A lysine projecting from a helix was the most distinctive residue of this site, sitting beside a tyrosine and facing a pair of the nanobody's aspartates. The target was the cyclic-phosphate processing Receiver domain-containing protein, or possibly one domain of it.

Target sequence: MIMGYQLFLDDIRYPSKYYSTEMVLCRSYDEAVKYVEEHGIPEFISFDHDLGDTSDNEKTGYSFAKFLIDYMIDNGISTEFKYNIHSSNPVGADNIDSYLKAGFKYLRENM

Starting nanobody: QVQLQESGGGLVQAGGSLRLSCAASGNIVSLYDIGWYRQAPGKEREFVAAIYTIGLTTYADSVKGRFTISRDNAKNTVYLQMNSLKPEDTAVYYCASMDDGYWGQGTQVTVSS

A model of the two together, with the target as the first chain:
Amino acid sequence: MIMGYQLFLDDIRYPSKYYSTEMVLCRSYDEAVKYVEEHGIPEFISFDHDLGDTSDNEKTGYSFAKFLIDYMIDNGISTEFKYNIHSSNPVGADNIDSYLKAGFKYLRENM
Amino acid sequence: QVQLQESGGGLVQAGGSLRLSCAASGNIVSLYDIGWYRQAPGKEREFVAAIYTIGLTTYADSVKGRFTISRDNAKNTVYLQMNSLKPEDTAVYYCASMDDGYWGQGTQVTVSS
């Protein structure tokens, strides 16, 4: 069986500040989406919320959490990934956590 | 941009109930993930409940079984039904669009012992 990978999403910081294991570093929403589309759902994700996107359609760690649940639904994936939220934005961290909990519940009940 | 206006706060005795409203204007409320948050004096704003675009809901552990979030698309409004209220629920309650970080002005809920 091919082992999965661990993903760290942050526009500035490095995984080595938080984790001793080697992780895939993605610096933006788009980078993380492309990586998942190419390599599948990681075993573990560490989320930041604020990714430095100043565009009119700002993408955040919350946006990525929504992408992940949609990707899992679309591809019939029911295996939950483990996660941590290393964001210093407490509202943003709560938003990511609440969304993933709801999404995992949906997957357990409907897949 | 969606604009949100909270209402329904007030003074209630412990064990009582209130229903808060989050009325949306400027766009259709069902296009947004809507969260309720609360902030007590001297404390940080904390998550209470959310309703998502596809109708899923989630709740903070402290309110599970007592609070219910719902959406009425015909009235373009999200509700927070709060039952079995405790003095610890005393706070200003805010609704927000979770994607956009757009906040309402807040409504005061005071639960007397």

All structures and binding effects described here were computed, and none was measured. Numbering runs sequentially along each chain and follows no antibody scheme.

That lysine, the target's Lys66, formed salt bridges with the binder's Asp33 in CDR1 and Asp99 in CDR3. CDR2 lay along the target helix running from Ser98 to Tyr106, while the binder's framework covered the target's Val91, Asp94 and Asn95.

The first replacement was Tyr52Met in CDR2. The tyrosine had hydrogen-bonded to the target's Ser98 and to the backbone of Ser98 and Tyr99, while resting against Tyr99 and Ala102. The result was a predicted loss. Methionine kept the packing but made none of the hydrogen bonds, suggesting that nonpolar contact did only part of the job.

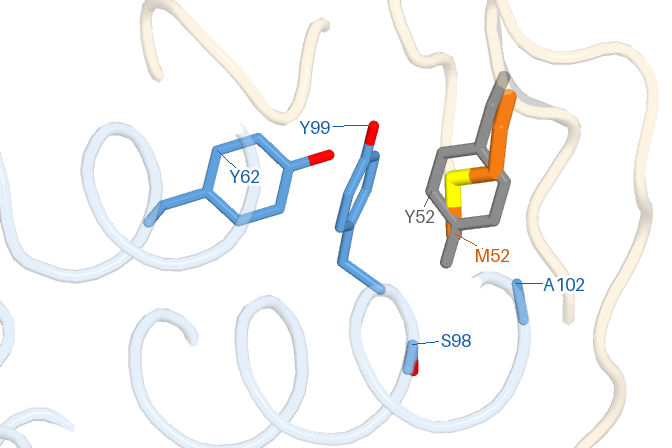
Tyr52Met near the target's Ser98, Tyr99 and Ala102, with the old side chain gray, the new one orange and target residues blue. The close-ups each come from a single predicted structure, whose polar contacts are dashed; the text counts only contacts that most of the models share.

Tyr52Glu put an acid in place of the same ring and hydroxyl. The calculation strongly disfavored it and gave no reliable binding arrangement. A carboxylate normally cannot donate a hydrogen bond to a backbone carbonyl, and it was probably a poor match for the nonpolar surface here.

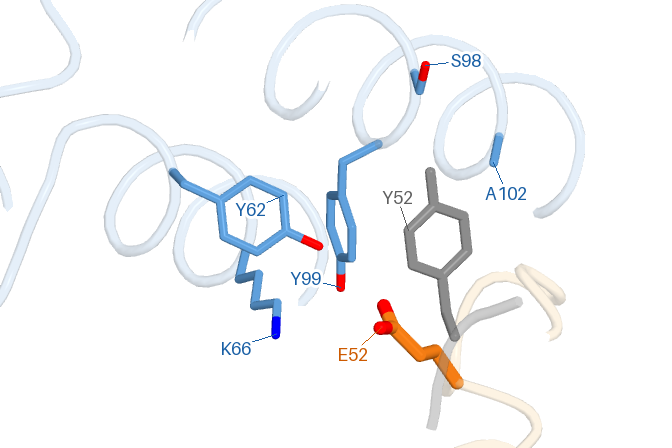
Tyr52Glu with the target's Tyr62, Lys66, Ser98, Tyr99 and Ala102.

In CDR1, Asp33Tyr replaced the binder aspartate that paired with the target's Lys66 and both touched and hydrogen-bonded to Tyr62. A large predicted loss followed, with no dependable placement of the nanobody. Removing the charge and adding a bulky ring could each have contributed.

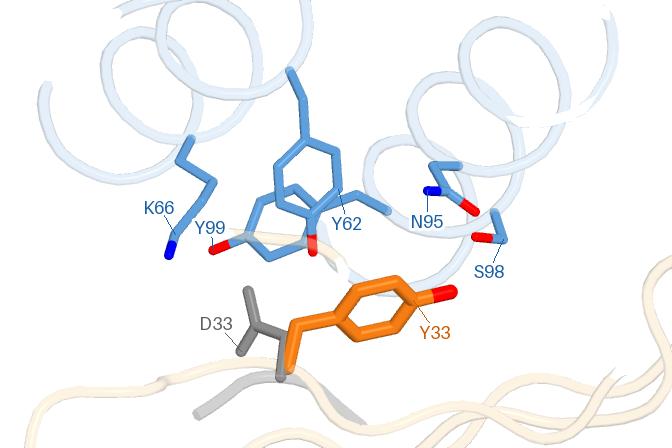
Asp33Tyr laid onto the earlier design's pose, near the target's Tyr62, Lys66 and Tyr99.

Tyr52His offered a smaller polar ring where the binder's tyrosine had met the target's Ser98, Tyr99 and Ala102. This variant was heavily disfavored, and its modelled position was uncertain. Histidine can donate a hydrogen bond, but it may have been too short to reach the backbone and too polar to pack as tyrosine or methionine did.

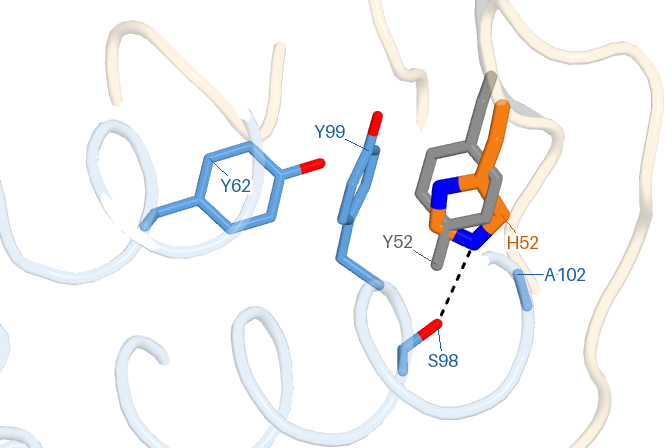
Tyr52His beside the target's Ser98, Tyr99 and Ala102.

Asp33Glu lengthened the binder's acid facing the target's Tyr62 and Lys66 by one methylene. The predicted loss was large, and no trustworthy complex emerged. Since the charge was preserved, the position apparently depended on exactly where the carboxylate sat.

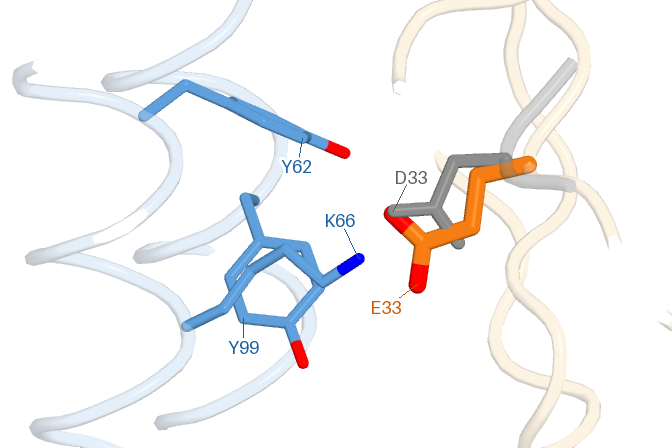
Asp33Glu overlaid on the earlier design's pose, with the target's Tyr62, Lys66 and Tyr99.

Further along CDR2, Leu56Glu replaced a leucine that had rested on the target's Ala102 and Tyr106. It brought a predicted gain and became the parent sequence. The glutamate kept those contacts, lay against the target's Lys105 and formed a salt bridge with it, which probably outweighed the nearby negative charge of the target's Glu109. The binder's Ile54 also gained contact with the target's Tyr106, as did the binder's Thr58 with Ala102, so a settling of the loop may have helped.

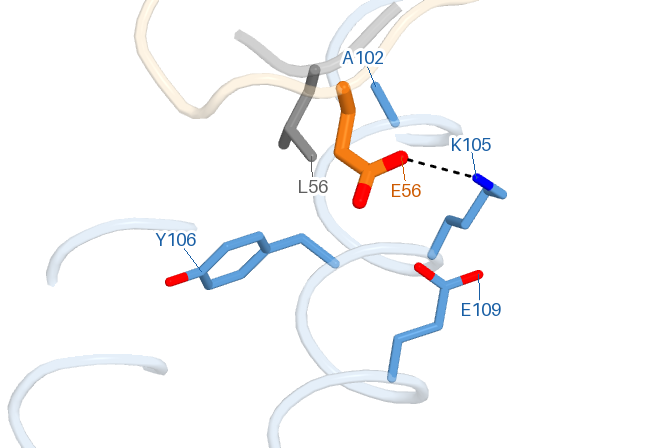
Leu56Glu among the target's Ala102, Lys105, Tyr106 and Glu109.

Glu56Asp shortened the side chain that now bridged to the target's Lys105 and lay over Ala102 and Tyr106. The calculation came out strongly against it. Aspartate only grazed Ala102 and Tyr106 and made no salt bridge. Glutamate's extra methylene evidently supplied both reach and packing surface.

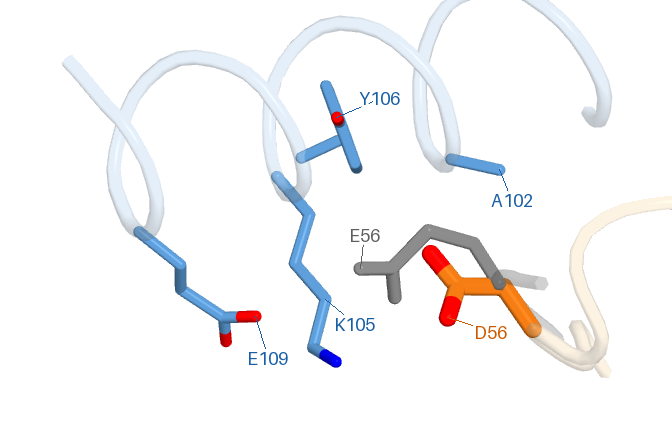
Glu56Asp with the target's Ala102, Lys105, Tyr106 and Glu109.

Thr58Ala trimmed a CDR2 threonine that sat against the target's Ser98 and Ala102. The calculation favored this variant, so the parent sequence now carried both Glu56 and Ala58. Alanine merely brushed Ser98, and the contacts did not explain the gain. Relief of crowding, or no longer burying an unpaired hydroxyl, was a possible reason.

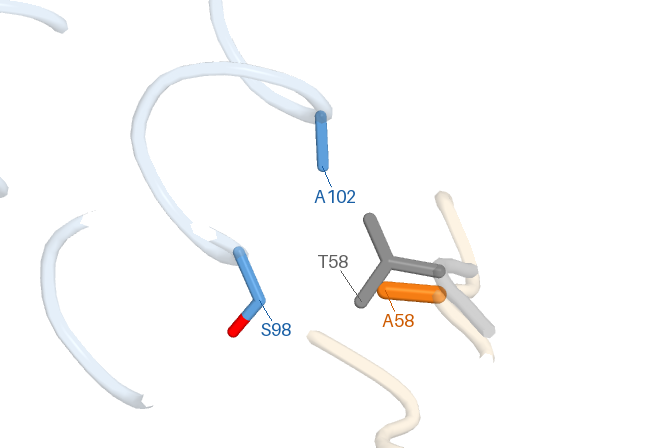
Thr58Ala opposite the target's Ser98 and Ala102.

Glu56Arg reversed the charge of the binder residue that paired with the target's Lys105 and lay near Glu109. It produced a large predicted loss and no well-defined complex. Arginine might in principle have paired with Glu109, but repulsion from Lys105 and its greater bulk probably counted for more.

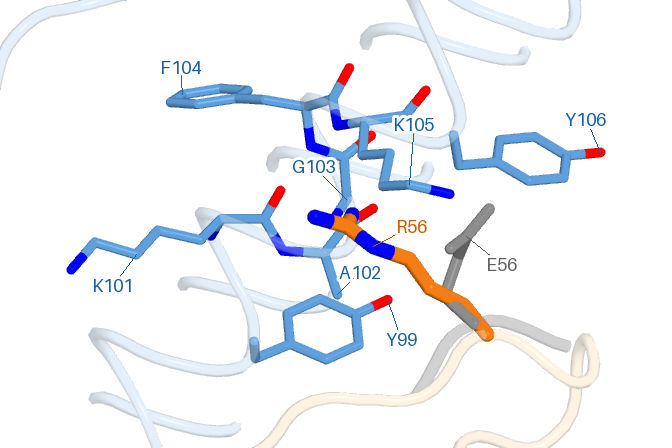
Glu56Arg laid onto the earlier design's pose, near the target's Ala102, Lys105 and Tyr106.

Asp33Ser placed a small hydroxyl side chain where the binder's aspartate had engaged the target's Tyr62 and Lys66. This was strongly disfavored, with the docking left unresolved. Serine can hydrogen-bond but cannot form a salt bridge, so being small and polar seemed insufficient.

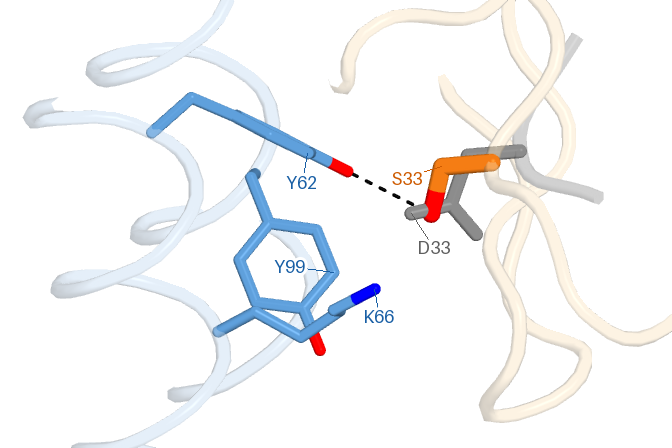
Asp33Ser facing the target's Tyr62, Lys66 and Tyr99.

Tyr52Ala removed the binder's ring from the target's Tyr99 and Ala102, along with the hydroxyl that bonded to Ser98 and the backbone. The outcome was a large predicted loss, without a credible bound structure. Alanine presumably gave up both the hydrogen bonds and the packing that methionine had retained.

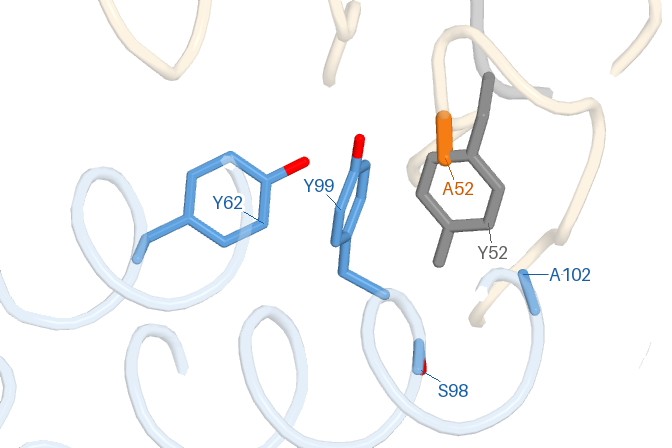
Tyr52Ala near the target's Ser98, Tyr99 and Ala102.

With Asp33Leu, the binder's acidic partner for the target's Tyr62 and Lys66 became a similarly branched hydrocarbon. The calculation disfavored it by a wide margin and could not place the nanobody reliably. Leucine would have offered nothing to either the tyrosine hydroxyl or the lysine's charge.

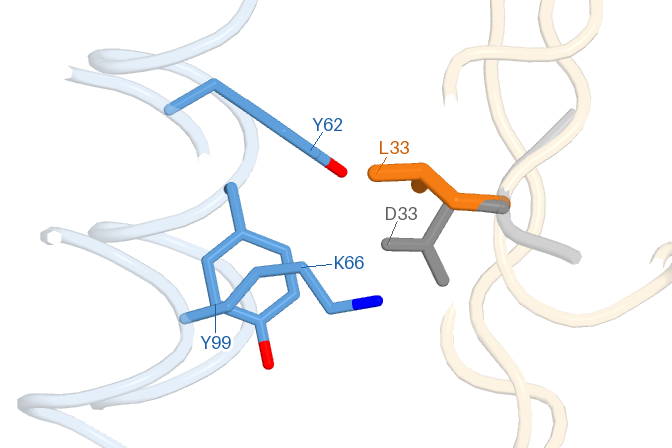
Asp33Leu superposed on the earlier design's pose, with the target's Tyr62, Lys66 and Tyr99.

Asp33Asn exchanged the carboxylate contacting the target's Tyr62 and Lys66 for an amide of nearly identical shape. Here too the predicted loss was large and the binding mode uncertain. Asparagine kept the length without the charge, whereas glutamate had kept the charge without the length, so the position appeared to need both.

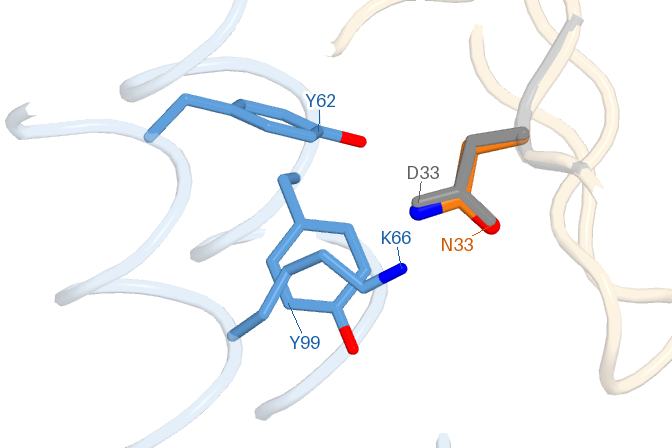
Asp33Asn laid onto the earlier design's pose, beside the target's Tyr62, Lys66 and Tyr99.

Asp33Tyr was then tried in the parent sequence carrying Glu56 and Ala58, where the aspartate still met the target's Tyr62 and Lys66. It was again strongly disfavored, with no convincing complex. The CDR2 replacements evidently could not make up for losing this aspartate.

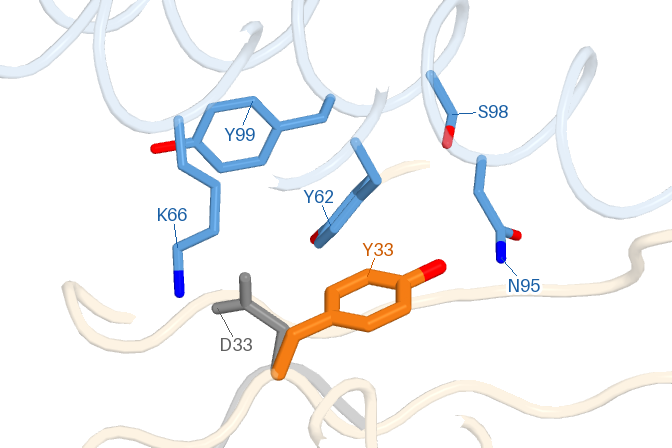
Asp33Tyr overlaid on the earlier design's pose, with the target's Tyr62, Lys66, Asn95, Ser98 and Tyr99.

Ile54Leu moved the branch point of a CDR2 side chain that leaned on the target's Tyr106. A predicted loss resulted. Leucine contacted the target's Tyr99 instead, which suggested that isoleucine's shape was better at directing nonpolar surface toward Tyr106.

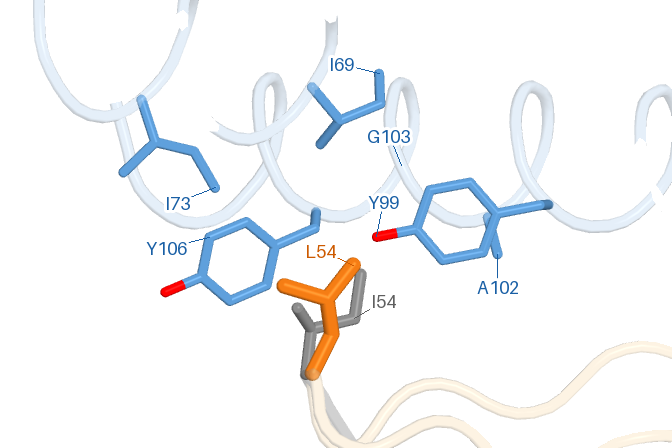
Ile54Leu near the target's Tyr99, Ala102, Gly103 and Tyr106.

Ile54Val kept the branching of the binder residue on the target's Tyr106 but removed a carbon. The calculation registered a large loss. Valine held no consistent contact with the target, and the binder's Glu56 also lost its packing against the target's Ala102 and Lys105. Isoleucine's length therefore seemed to help seat the neighboring part of the loop.

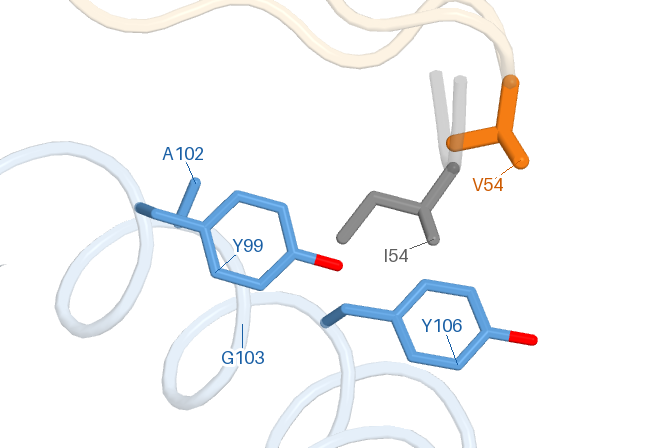
Ile54Val with the target's Tyr99, Ala102, Gly103 and Tyr106.

The best design overall carried Leu56Glu and Thr58Ala. It showed a large predicted gain over the starting nanobody, although confidence in its modelled interface was only moderate.

Final nanobody: QVQLQESGGGLVQAGGSLRLSCAASGNIVSLYDIGWYRQAPGKEREFVAAIYTIGETAYADSVKGRFTISRDNAKNTVYLQMNSLKPEDTAVYYCASMDDGYWGQGTQVTVSS

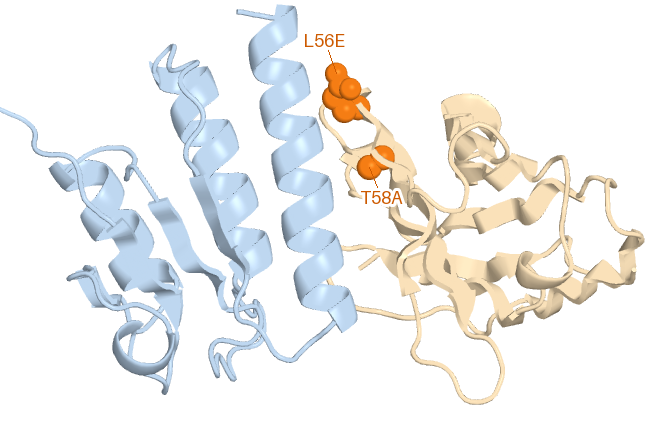
The whole final complex, with the target pale blue, the binder pale orange and the side chains that differ from the start as orange spheres.

For this target, the predictions favored a nonpolar center with an acid of the appropriate length at each flanking lysine. At binder position 33 that meant aspartate, facing the target's Tyr62 and Lys66. At position 56 it meant glutamate, long enough to lie over the target's Ala102 and Tyr106 and reach Lys105. Between them, the calculation preferred tyrosine at binder position 52, for packing combined with hydrogen bonds to the helix, and isoleucine at 54, against the target's Tyr106. At 58 it preferred alanine to threonine.

The binder's Tyr37, Phe47, Met98, Asp99 and Trp103 completed the modelled interface but were never varied, so their preferences remained unknown. The predictions argued against a longer or neutral side chain at 33, a shorter acid or a positive charge at 56, and giving up the tyrosine at 52. Even conservative replacements of the binder's Ile54 were disfavored.